# Tuning an antibody against a DUF3562 protein

The target is a DUF3562 domain-containing protein from Nocardiaceae: MTTTNESEHLAAVQDRLTAALPGVSRHDIEQTVAAEYARFEGRSVRDFVPLFVERNAREALRSVAPH

The starting antibody Fv, with heavy (H:) and light (L:) chains each numbered sequentially: VH: QVQLVQSGAEVKKPGSSVKVSCKASGGIFSEIVFSWVRQAPGQGLEWMGWIVAINGKTNYAQKFQGRVIITADESSNTAYMELNSLKSEDTAVYYCAKMYVFLSDDGTPGLDAVLDIWGQGTMVTVSS VL: DIVLTQTPLSLPVSLGDQASISCRSSQSLLDSDGNSHPHWYLQKPGQSPKLLIYKTSNRASGVPDRFSGSGSGTDFTLKISRVEAEDLGVYFCSQSDEGPRITFGAGTKLELK

Predicted structure:
Amino acid sequence: MTTTNESEHLAAVQDRLTAALPGVSRHDIEQTVAAEYARFEGRSVRDFVPLFVERNAREALRSVAPH
Amino acid sequence: QVQLVQSGAEVKKPGSSVKVSCKASGGIFSEIVFSWVRQAPGQGLEWMGWIVAINGKTNYAQKFQGRVIITADESSNTAYMELNSLKSEDTAVYYCAKMYVFLSDDGTPGLDAVLDIWGQGTMVTVSS
Amino acid sequence: DIVLTQTPLSLPVSLGDQASISCRSSQSLLDSDGNSHPHWYLQKPGQSPKLLIYKTSNRASGVPDRFSGSGSGTDFTLKISRVEAEDLGVYFCSQSDEGPRITFGAGTKLELK
């Protein structure tokens, strides 16, 4: 799987999180997604990376969202 | 939380195809990995394959490679399993299940997984 | 492919008995982290399978503590300390490897004598 393919999937993650978390800025979503994605740098199995990024970012952003 | 509801029973002739649906609710479709497992009458469980809903990536058991097609449709929150060139030996209950993917200690996702939520099953009977 | 061999294939019991089910793998199930990967499912009569034990010994949500799993490498055991009527059914061990790709044992039917 190429870095370009993952970039497309991550952009879709950002769009879904924006729609699901209307009280959270796009900037915070992008920063959280980037941080979660970075945690998988160098991992050999990539098929599930976007799934973990979205799940982990949603969890992290839920703790911020109450404002 | 996630619930999986499958399409109804089907009776098929040898040589035809079947497409079973699995509608997900109560969760986030893009975060689901769907797995398909079948069980012939009086027999054990046979894993067929999975699909990662977010990116469409599939993995098929070697026994079914070339005959099975697994797809996911976000607009309907539904996963599908199509089995082609049916034989009488394909008579079985077909289950969809949600796959929980583990993260290894070194942070690698997908080295291990379990099927934590199952659909109700769809009986497919292949007879002449 | 990894083969999982379950013994016994049928286990007749009385309610209140202790039950023990074996699962043997054709290859070691230790991963690179040193963790064993076998999982257990229960299929009650007329129902879908349900996750019972994951990663050798961890009970899934809602699974009573009378169920325990143990083992390492190639040999794994599921124990039920006091069999209840709701425990009857077919127990499948499973593992996932490369991919992950899932395989199941043939099943052990826990049934009344």

Every structure and binding effect here comes from computational prediction rather than measurement.

## Step 1: H:T108G

Problem: Does H:T108G weaken or strengthen binding?

Solution: It weakens predicted binding. In CDR-H3, H:T108 rests against the target's V45, whereas glycine only grazes target R43. Neighboring H:G107 loses its backbone hydrogen bond to R43, and H:P109 leaves target F48. A second consecutive glycine may make the loop too flexible. The starting design remains the baseline.

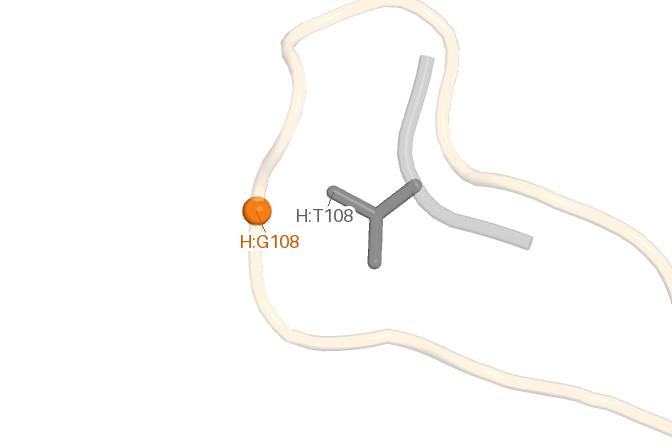
H:T108G with the old binder overlaid on the new pose, old residue gray and new orange; target residues, otherwise blue, are too distant to appear. Throughout, dashed lines are the polar contacts of just the one model drawn; some don't hold up in repeat predictions, and the text doesn't count them.

## Step 2: H:W50L, H:I54Y, H:P109Y

Problem: With these mutations, does the antibody hold the target any differently?

Solution: Yes, it is predicted to lose hold. In the baseline, CDR-H2's H:W50 meets target F48 and H:I54 meets R16, P50 and L51, while H:P109 covers F40, F48 and F52. The variant cannot be placed reliably, so disruption of this largely hydrophobic fit is only an inference.

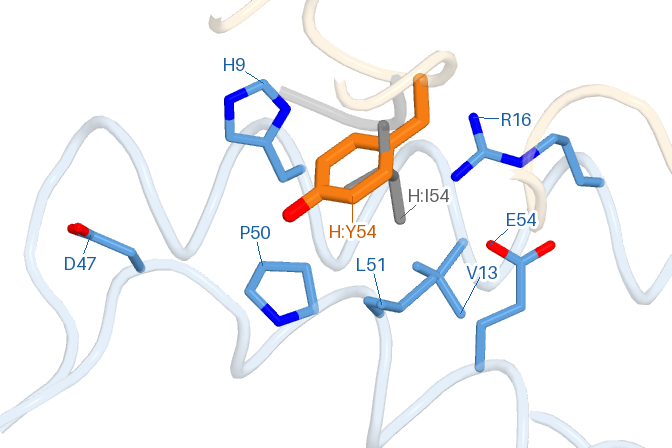
H:I54Y among target H9, R16, P50 and L51.

## Step 3: H:I28L, H:E31T, H:I54G

Problem: Does this trio improve complementarity at the interface?

Solution: No, predicted binding worsens sharply. In CDR-H1, H:I28 originally leans on target R58, with which H:E31 forms a salt bridge. Threonine removes that charge, and H:G54 has no side chain to offer P50 and L51. Either loss could matter, but the variant's pose is too uncertain to tell.

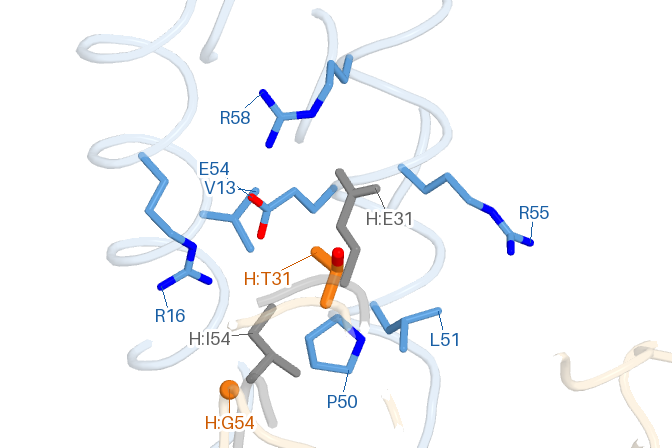
H:I54G and H:E31T overlaid on the earlier pose, near target P50, L51, E54 and R58.

## Step 4: H:S30H

Problem: In what direction, if any, does H:S30H move binding?

Solution: Upward, in the prediction. Histidine keeps serine's hydrogen bonds to target R16 and E54 and adds packing against E54, while H:E31 reaches L51. The larger polar ring seems to fill this charged site better, outweighing a lost backbone bond between H:G107 and R43. H:S30H joins the baseline.

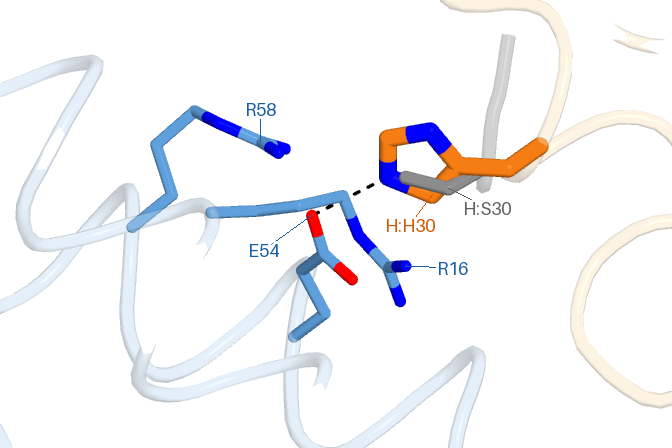
H:S30H beside target R16, E54 and R58.

## Step 5: H:H30S, L:E98L

Problem: Can I order this pair without worrying about losing binding?

Solution: No, binding is expected to drop. Returning to H:S30 gives up the hydrogen bond to target R16 and the packing against E54. In CDR-L3, neither L:E98 nor its replacement touches the target consistently, making the reversion the likelier cause.

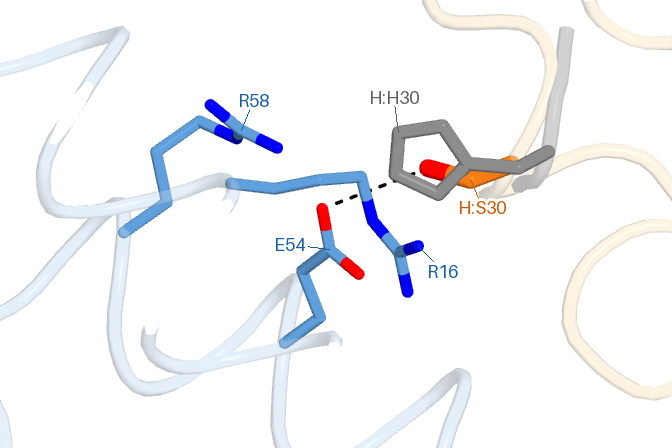
H:H30S near target R16, E54 and R58.

## Step 6: H:H30S, H:D106G

Problem: True or false: these mutations make a weaker binder.

Solution: True, predicted binding is much weaker. H:S30 retains its hydrogen bonds this time but stops packing against target E54. H:G106 loses aspartate's backbone bond to R43, and H:T108 and H:P109 leave R43 and F40, respectively. Disturbing CDR-H1 and CDR-H3 together may explain the size of the drop.

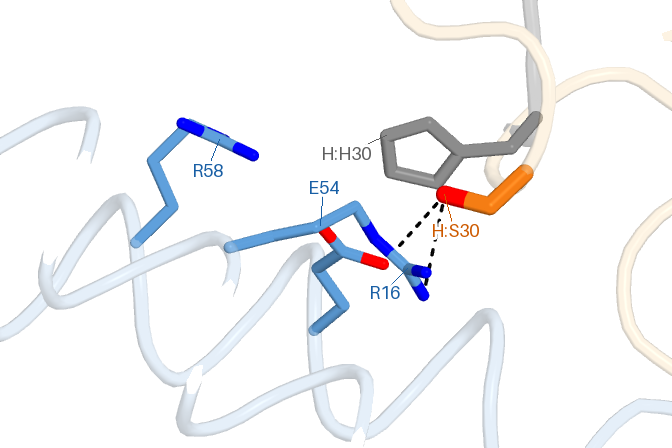
H:H30S with target R16, E54 and R58.

## Step 7: H:E31I, H:D106N, H:G110A

Problem: Does this combination strengthen binding or weaken it?

Solution: It weakens modelled binding. H:I31 sits against target E54 without glutamate's like charge, but forfeits the R58 salt bridge. Neither H:N106 nor H:A110 keeps a lasting contact, and H:P109 leaves F40 and F48. New contacts with L51 and R55 apparently fail to compensate.

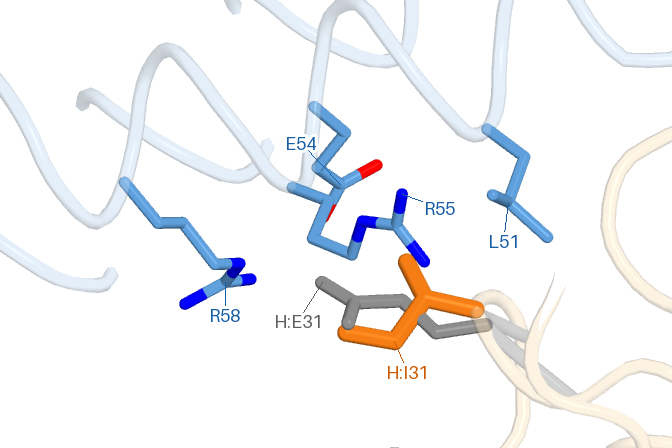
H:E31I among target L51, E54, R55 and R58.

## Step 8: H:I28F, H:G107H

Problem: If we swap in these rings, does the antibody's grip change?

Solution: Yes, its predicted grip loosens. H:F28 lies more fully against target R58, while H:H107 only skims R39 and R43. Meanwhile, H:H30 loses its hydrogen bond and packing with E54, and H:E31 leaves L51. The added bulk may shift CDR-H1 off more useful contacts.

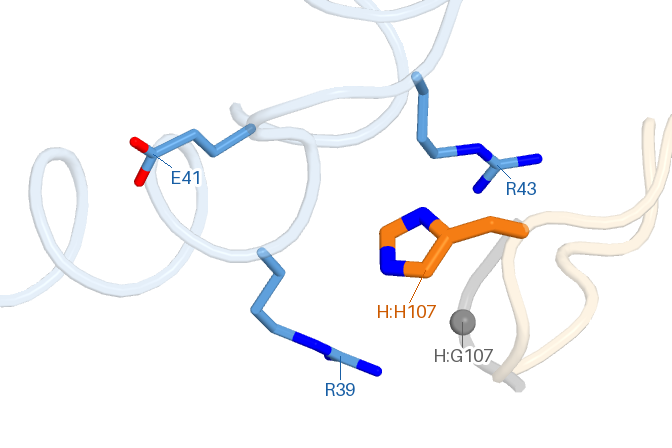
H:G107H near target R39, E41 and R43, with the old binder overlaid on the new pose.

## Step 9: H:I54L, L:G99D

Problem: Do these mutations make the surfaces fit better?

Solution: No, computed binding worsens. H:L54 keeps target P50 and L51 and adds H9, while L:D99 merely brushes V45 and F48. The contacts do not explain the decline, though placing a charge beside hydrophobic residues can be costly.

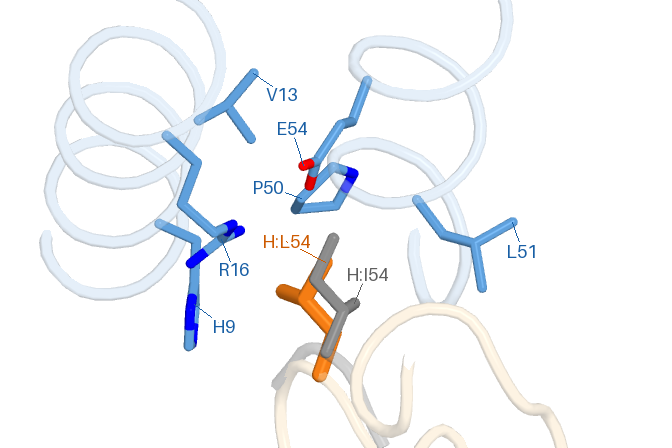
H:I54L among target H9, R16, P50 and L51.

## Step 10: H:V52H

Problem: Which way, if any, does H:V52H move binding?

Solution: Steeply downward, by prediction. Histidine keeps valine's contact with target F48 and reaches L51, but H:I54 loses L51. This lone mutation suggests that a larger, polar ring crowds a spot suited to a compact hydrophobic side chain.

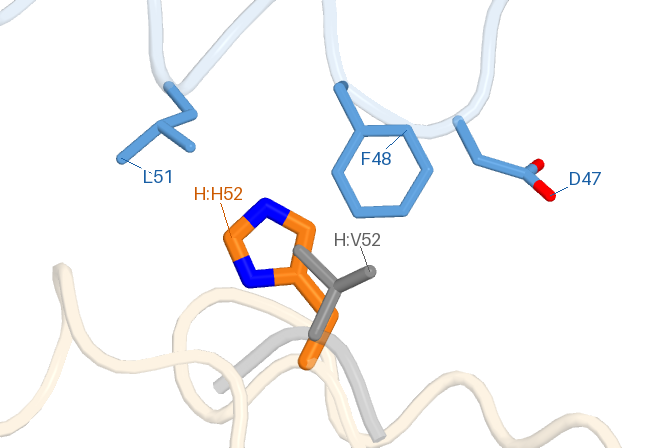
H:V52H beside target D47, F48 and L51.

## Step 11: H:L111I, L:P100V

Problem: Can I order this variant and expect to keep binding?

Solution: Yes, binding is predicted to improve. Where H:L111 only grazes target V45, isoleucine nestles against V45, F48 and F52, its earlier branching perhaps suiting this hydrophobic patch. L:V100 preserves proline's F48 contact.

CDR-H3's other contacts shift too: H:P109 releases F40 and F48, H:L103 picks up F40, and H:Y100 and the H:V101 backbone engage R55. Both mutations enter the baseline, their separate contributions unknown.

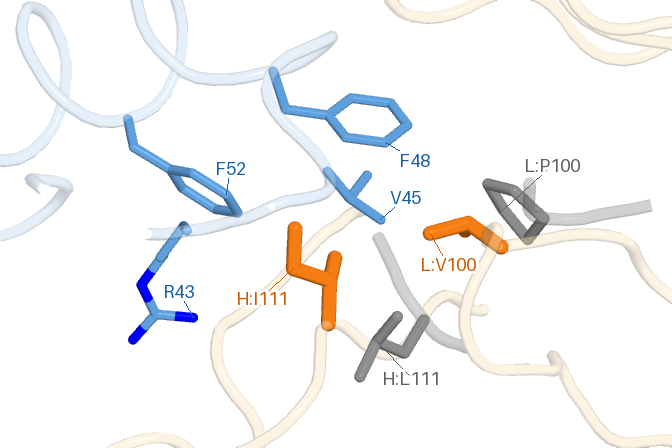
H:L111I and L:P100V with target R43, V45, F48 and F52.

## Step 12: H:H30S, H:P109S

Problem: True or false: these serines weaken binding.

Solution: True, according to the prediction. H:S30 still touches target R16 but loses histidine's hydrogen bonds to R16 and E54. H:S109 preserves the backbone bond to R43, although L:V100 slips off F48. Losing histidine's polar contacts plausibly contributes, as might losing proline's rigidity.

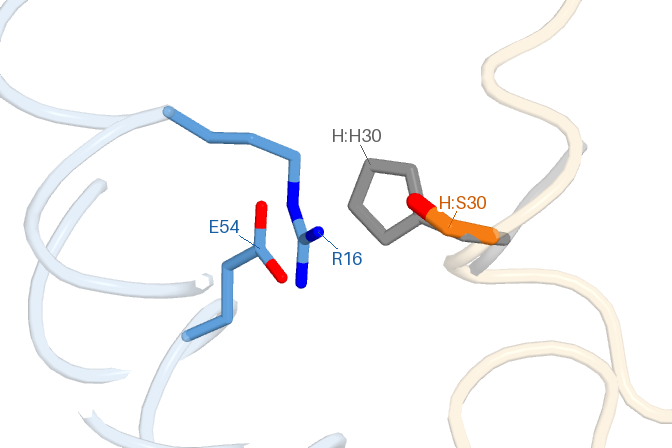
H:H30S beside target R16 and E54.

## Step 13: H:I54L, H:I111R, L:G99L

Problem: Do these mutations weaken or strengthen binding?

Solution: They greatly weaken predicted binding. H:R111 abandons isoleucine's packing against target V45, F48 and F52, probably because a charged group suits that greasy patch poorly. H:L54 also trades a backbone hydrogen bond to H9 for packing, while L:L99, like glycine, hardly reaches V45.

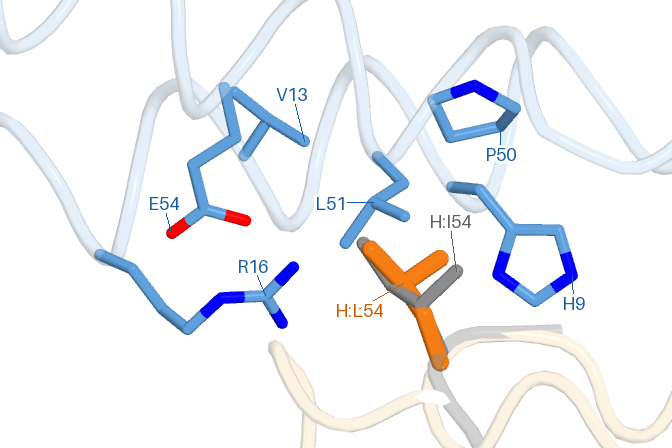
H:I54L near target H9, V13, P50 and L51.

## Step 14: H:E31R, H:F102Y, H:L103E

Problem: With this trio swapped in, does the antibody hold on any differently?

Solution: Yes, it is predicted to hold on better. H:E103 forms salt bridges with target R39 and R43 while retaining leucine's packing against F40 and F52. H:Y102, like phenylalanine, only skims F52 and R55. H:R31 escapes the like-charge pairing with E54, but exchanges the R58 salt bridge for packing beside that positive charge.

The new salt bridges are the most plausible benefit, though no variant isolates them. All three mutations join the baseline.

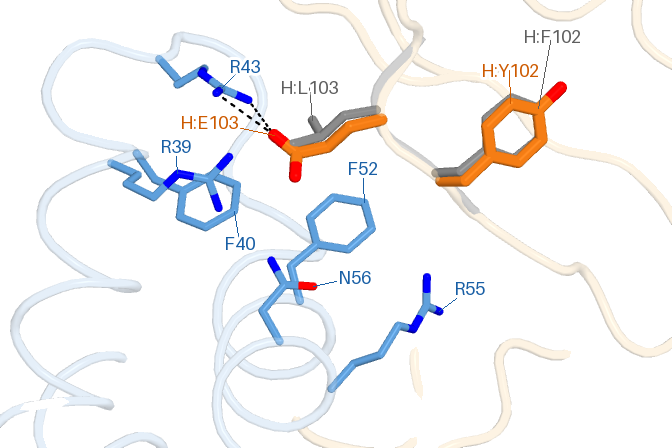
H:L103E and H:F102Y among target R39, F40, R43, F52 and R55.

## Step 15: H:Y100F, H:V101L, L:V100I

Problem: Do these conservative mutations improve complementarity?

Solution: No, predicted binding is far worse. Lacking tyrosine's hydroxyl, H:F100 scarcely meets target R55. H:L101 and L:I100 keep their predecessors' contacts, but H:M99 loses F48 and H:I111 loses V45 and F48. The larger side chains may crowd their neighbors away from F48.

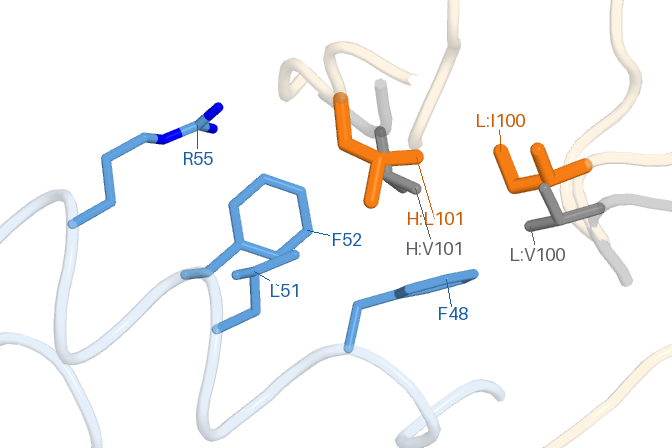
H:V101L and L:V100I with target F48, L51, F52 and R55.

## Step 16: H:R31L, H:Y102F, H:D106G

Problem: In what direction, if any, does this set move binding?

Solution: Predicted binding stays about level. H:L31 packs against target L51 and E54 instead of R58, H:F102 remains peripheral, and H:D106 now has no stable contact to lose. H:E103 trades its R43 salt bridge for a hydrogen bond to N56, H:I111 leaves F48, and H:I28 gains R58. Gains and losses seemingly cancel, and the baseline stands.

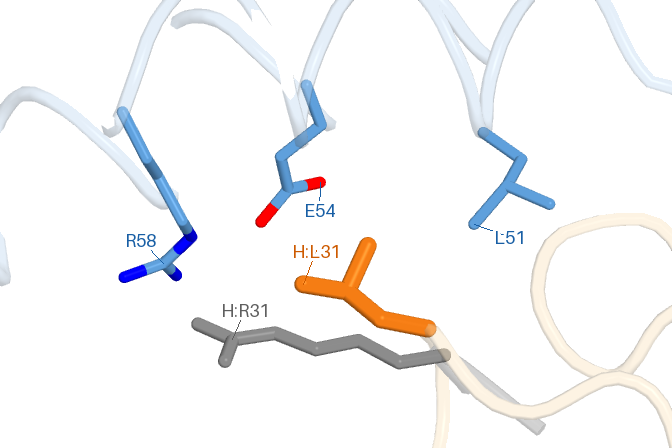
H:R31L beside target L51, E54 and R58.

## What this target wants

The best design comes from step 14: VH: QVQLVQSGAEVKKPGSSVKVSCKASGGIFHRIVFSWVRQAPGQGLEWMGWIVAINGKTNYAQKFQGRVIITADESSNTAYMELNSLKSEDTAVYYCAKMYVYESDDGTPGIDAVLDIWGQGTMVTVSS VL: DIVLTQTPLSLPVSLGDQASISCRSSQSLLDSDGNSHPHWYLQKPGQSPKLLIYKTSNRASGVPDRFSGSGSGTDFTLKISRVEAEDLGVYFCSQSDEGVRITFGAGTKLELK

It carries H:S30H, H:E31R, H:F102Y, H:L103E, H:L111I and L:P100V. Its interface is confidently modelled, and its predicted binding is far better than the starting design's.

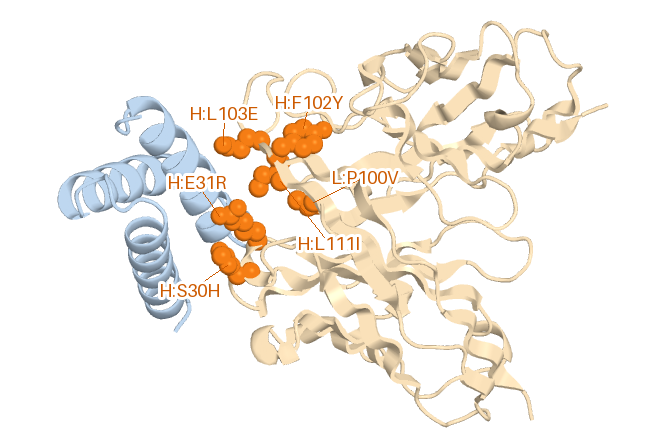
The final complex, target pale blue and antibody pale orange, with mutated side chains as orange spheres.

The predictions favor a closely fitted hydrophobic shell around target F48, built from H:V33, H:W50, H:V52, H:M99, H:V101, H:I111 and L:V100. H:I111 extends it to V45 and F52, while H:I54 covers P50 and L51.

Around that core, they favor side chains that combine packing with polarity: histidine at H:30 for target R16 and E54, probably glutamate at H:103 for R39 and R43, and perhaps tyrosine at H:100 against R55. H:31 and H:102 appear more tolerant.

They argue against histidine at H:52, glycine at H:108 and a return to serine at H:30. Less directly, through combined mutations, they also discourage replacing H:I54, placing a charge at H:111 or enlarging the valines around F48.